The target is a LUD domain-containing protein from Fusobacterium: MDKNILWYKNKRVEELSRILLNKEYLIYCVESLEEGKERIISLLNKDKTVALGDTWELNTEEFIERLKECKFFNYMEAGEKKEEIKRDSLTAEIAILEGEFITEDGQIVMVGDYNTSSALFGAENIIILLSENKIVKNLDIALDRVEKLKKYYKLKNEKLGNLNDGLSIGVIENGRKFNKRITLIFTLEDTGL

The starting design is a 63-residue minibinder: EEPWFIKAAEPAEEDGEKYAVLLYGRYNEETDEYEYKIVMVDTDGEVFYVSDGEEEEAEDFLQ

This is the structural model for those sequences.
């Protein structure tokens, strides 16, 4: 990626980080998706339970194998027990999720029944991967984008085996729940749509 | 001079006073070393601390 574009995208994340001081998010900014994956792994502890949400970029064989070094709820390989293990994973000590949007006011938009349940209440601590291109001006714009991406979300659910997902939309207003619950990892490399 | 990049931002609190800690980094081509700077800002966005800021404290600070 061009060095000037990287700097411009980094400045957008910097500005957001300063505006979000009162939202109490822990924020990391990395250049690439691969660096983002490395940052996620560095935040894990092999003695803690870990869940991976309904993700697109992170749902790779390589990344999942690294999660197995922790107490990972591996519902992807659970066969008939997939739904049981996935439901149990909602209370993991650490959940790894992908965010759909973040507003310039610090509102995080999640899509999908699992992702919203985990993010809003389930997991004790969450790590949310977001690319810089997911920063949008406000919630109205974010929700309009979600509506226009319904086909994409349905396709993702089919590929993940989530045939009955209601495409719930959740909005996280801030990270104040407890103990710096929410960690955001911004990639300057574009991800998703 | 090379521009500073934001690498991390952490919420912090001391004696009931809330603030944020910002970690900046850049690569110095002259020394072939990565440089770090820590900046602390209050809830009004005003800077009240800047480190001369160095690699070991940066990594420990955010872990």

The site combines a target strand, Leu26 to Cys29, with a helix bearing Trp7, Asn10, Glu14, Arg18, Leu21 and Asn22. The binder's first strand pairs with that target strand, while side chains from its sheet meet the helix. All structures and binding outcomes here are computed, not measured.

Problem. Binder Lys7 and Ala9 form backbone hydrogen bonds with target Cys29 and Ile27, and binder Ala8 rests against target Tyr28. What do K7R, A8Y and A9E do together?

Solution. They give a much poorer predicted binder. The strands stay paired, but binder Glu10 and Pro11 lose contact with target Leu26. The new Arg7 forms a salt bridge with target Glu35 yet lies near target Arg39, so repulsion may contribute, as may the added bulk.

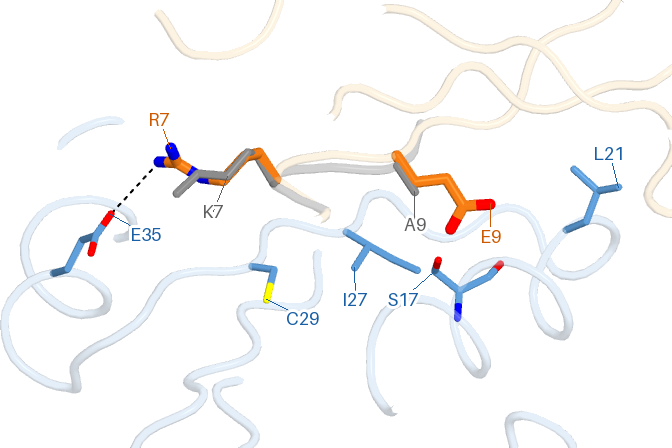
A9E and K7R near target Ser17, Ile27, Cys29 and Glu35, with old side chains gray, new ones orange and target residues blue. Only one of the repeated predictions is pictured each time, with dashes for its possible hydrogen bonds; a bond that most other predictions lack is treated as absent in the text.

Problem. Binder Ile6 touches target Val13, Glu14 and Cys29, binder Ala9 meets target Ile27, and binder Tyr24 hydrogen-bonds to target Glu14. What follows from I6R, A9H and Y24K?

Solution. The set is computed to be strongly unfavorable, and the binder cannot be placed reliably. A charge in Ile6's partly nonpolar setting is one possible cause.

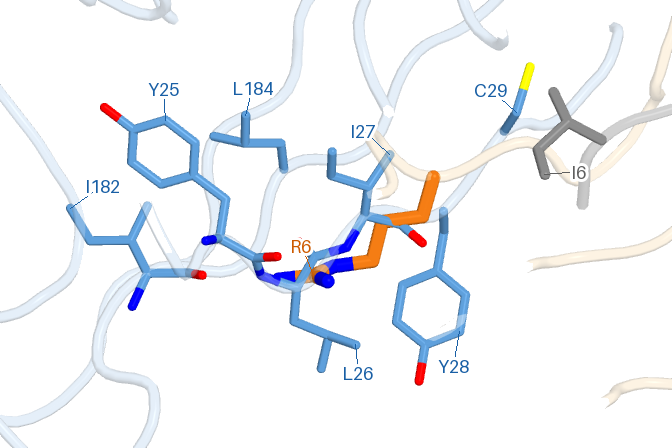
I6R overlaid on the working design's pose, with target Ile27, Tyr28 and Cys29.

Problem. Binder Ile6 also makes a backbone hydrogen bond to target Asn10. How does I6L fare alone?

Solution. Predicted binding is essentially unchanged, so Ile6 stays. Leucine retains that bond and the contact with target Glu14, apparently enough despite losing target Val13 and Cys29.

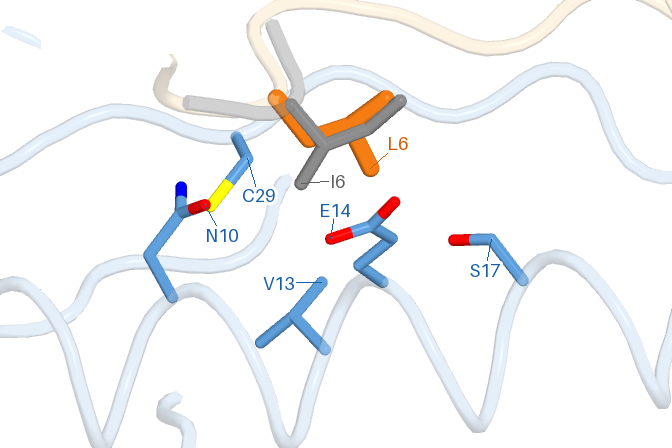
I6L among target Asn10, Val13, Glu14 and Cys29.

Problem. What if I6L is joined by A9S, where the binder's alanine lies against target Ile27?

Solution. This step is also computed to be neutral and is not kept. Serine gives up the packing but preserves the backbone bond to target Ile27, suggesting that a small side chain suffices.

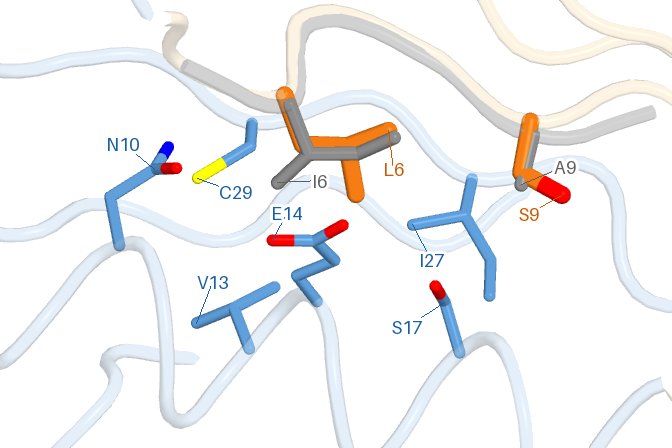
I6L and A9S with target Asn10, Glu14, Ser17 and Ile27.

Problem. I6N puts an amide where the binder's isoleucine meets target Val13, Glu14 and Cys29. What should we expect?

Solution. It is predicted to impair binding severely, leaving no dependable binding arrangement. Since similarly sized leucine is tolerated, this position probably needs hydrophobic character.

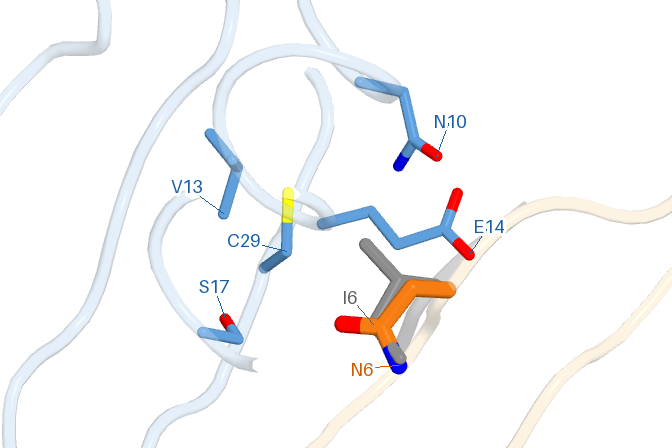
I6N overlaid on the working design's pose, beside target Val13, Glu14 and Cys29.

Problem. The backbone of binder Gly45, in a loop, hydrogen-bonds to target Arg18. What happens when G45Y accompanies I6R?

Solution. The result is a far poorer predicted binder whose placement is uncertain. Losing the hydrophobic residue at position 6 could be enough, so the tyrosine's own effect is unknown.

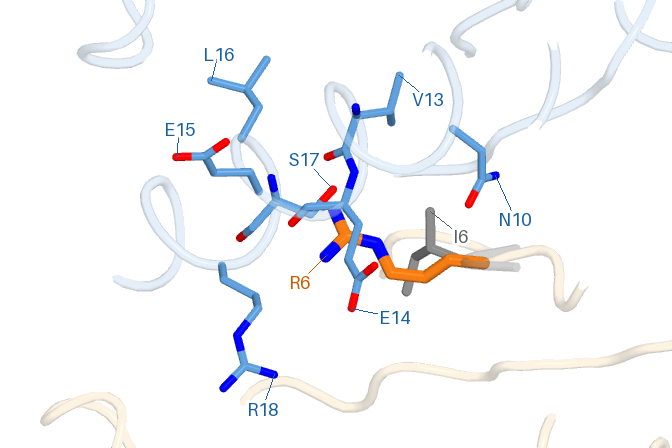
I6R overlaid on the working design's pose, near target Asn10, Val13 and Glu14.

Problem. Binder Ala8 touches target Tyr28, while binder Leu22 and Gly45 contact target Arg18. How about A8L, L22R and G45A?

Solution. Together they are computed to be highly unfavorable, and no trustworthy complex emerges. The new arginine may repel target Arg18, or the loop may need glycine's flexibility, but the changes cannot be separated.

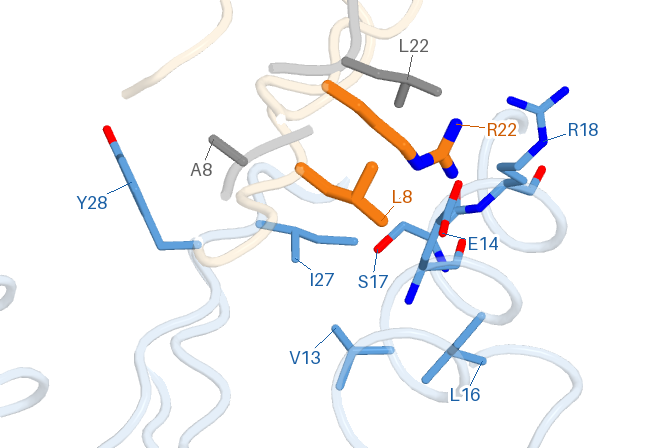
L22R and A8L overlaid on the working design's pose, with target Glu14, Arg18 and Tyr28.

Problem. Binder Pro11 nestles against target Glu24, Tyr25, Leu26 and Lys180. Binder Glu29 pairs with target Lys3, and the backbone of binder Leu62 bonds to target Tyr28. What comes of P11A, E29H and L62V?

Solution. They are predicted to impair binding greatly. Ala11 reaches only target Leu21, His29 has no lasting partner, and Val62 merely grazes target Tyr28 and Arg39. The thinner interface likely explains the loss.

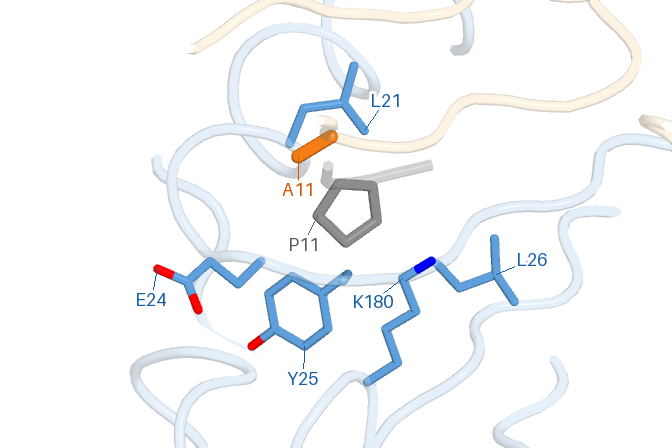
P11A with target Leu21, Glu24, Tyr25, Leu26 and Lys180.

Problem. Binder Phe5 covers target Leu6, Trp7 and Asn10, and binder Ala20 touches target Leu21. What do F5Q and A20M bring?

Solution. Predicted binding hardly moves, and neither is adopted. Gln5 keeps only target Asn10, while Met20 still meets target Leu21. Either the aromatic ring is dispensable or methionine offsets its loss.

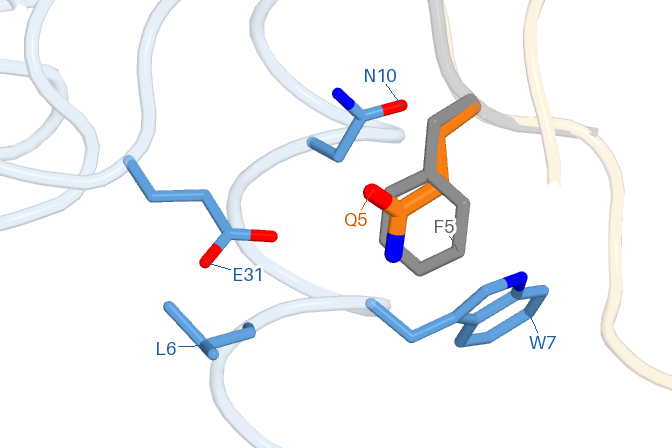
F5Q beside target Leu6, Trp7 and Asn10.

Problem. Binder Glu10 touches target Leu26 and forms a salt bridge with target Lys180, while binder Tyr24 bonds to target Glu14. Where do E10Y and Y24R lead?

Solution. They make a poorer predicted binder. Tyr10 keeps the packing without the salt bridge. Arg24 pairs with target Glu14 but approaches target Arg18, whose like charge may cancel the benefit.

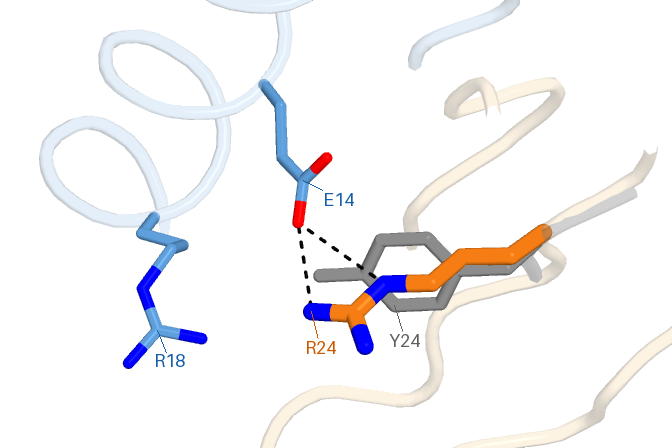
Y24R with target Glu14 and Arg18.

Problem. Suppose Y24R comes with A9L, replacing the binder's alanine against target Ile27. What then?

Solution. This pair is computed to be very unfavorable, with no reliable pose to inspect. Leucine may crowd the paired strands where alanine and serine fit.

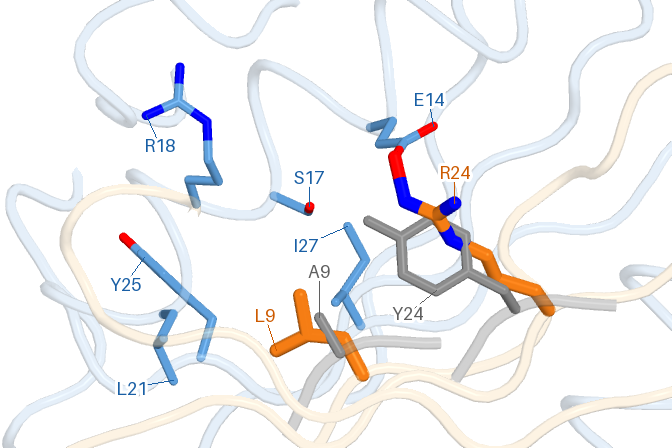
A9L and Y24R with target Glu14, Arg18, Leu21 and Ile27.

Problem. Binder Val41, on the third strand, leans on target Leu21. What does V41E do?

Solution. It is predicted to improve binding and enters the working design. Glu41 forms a salt bridge with target Arg18, the likely source of the gain. Binder Ala9 now reaches target Leu21, although contacts with target Val13 and Leu26 slip.

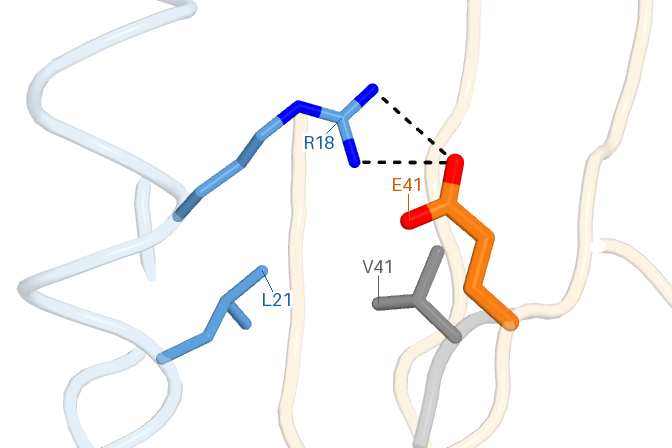
V41E beside target Arg18 and Leu21.

Problem. Binder Glu10 now only brushes target Leu21, Tyr25, Leu26 and Lys180, and the binder's loop residue Thr43 has no regular target partner. How do E10K and T43V fare?

Solution. They yield a better predicted binder, and both are kept. Lys10 lies along target Leu26 and hydrogen-bonds to target Tyr28, plausibly using both its hydrocarbon stem and its amine. Val43 makes no persistent contact, though an indirect contribution is possible.

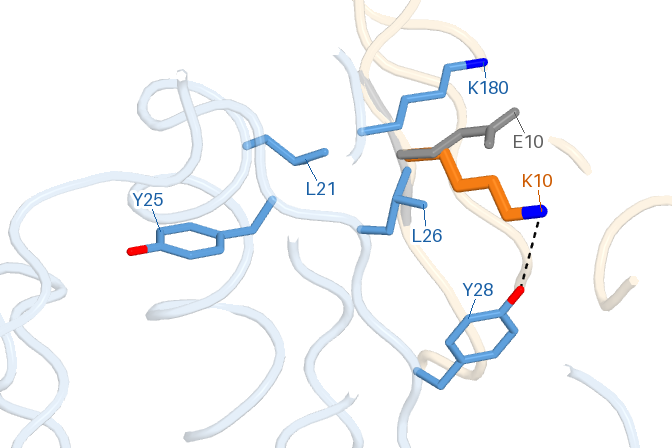
E10K with target Leu26, Tyr28 and Lys180.

Problem. Binder Phe5 sits against target Leu6, Trp7 and Asn10, binder Lys7 pairs with the backbone of target Cys29, and binder Ala20 meets target Leu21. What about F5M, K7L and A20H?

Solution. The combination is computed to be favorable and is carried forward. Met5 and Leu7 preserve the old contacts, while His20 keeps target Leu21 and adds a hydrogen bond to target Asn22. The backbone of binder Val43 also bonds to that asparagine, and binder Leu22 reaches target Leu21. These gains may outweigh lost links to target Lys3 and Lys11, but no single change can be credited.

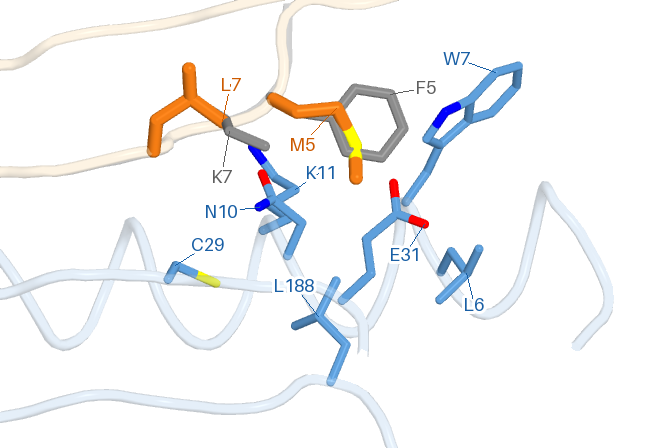
F5M and K7L with target Leu6, Trp7, Asn10 and Cys29.

Problem. Binder Ala9 touches target Leu21 and Ile27, binder Pro11 spans target Glu24 to Leu26, and binder His20 engages target Leu21 and Asn22. What results from A9F, P11F and H20L?

Solution. They are predicted to impair binding sharply and are dropped. Phe9 packs against target Ser17 and Arg18 instead, Phe11 leaves target Tyr25 and Leu26, and the hydrogen bonds to target Asn22 vanish. The rings probably disturb the fit, and leucine's side chain cannot hydrogen-bond.

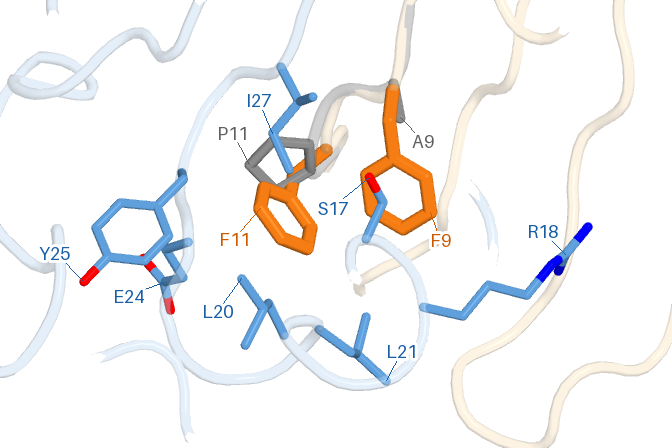
P11F and A9F with target Ser17, Arg18, Leu21 and Glu24.

The best design, a far better predicted binder than the start, carries F5M, K7L, E10K, A20H, V41E and T43V: EEPWMILAAKPAEEDGEKYHVLLYGRYNEETDEYEYKIVMEDVDGEVFYVSDGEEEEAEDFLQ

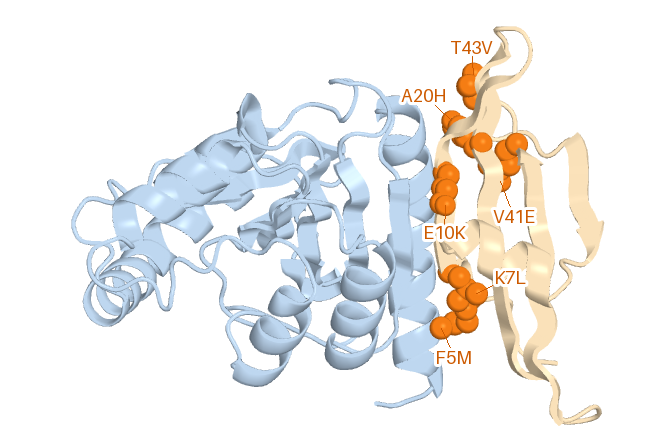
The final complex, with the target pale blue, the binder pale orange and side chains that differ from the start as orange spheres.

What, then, does this target want? The predictions favor a strand paired with target Ile27 and Cys29 through binder positions 9 and 7. Along it, they favor a hydrophobic residue at 6 and, judging from combined changes, a small one at 9, lysine at 10 and proline at 11, while position 5 seems more permissive. Facing the helix, they favor an acid at binder position 41 for target Arg18, and probably a residue at 20 that both packs against target Leu21 and bonds to target Asn22. They disfavor polar residues at binder position 6 and, less certainly, bulk at 9 and positive charge at 22 or 24, near target Arg18.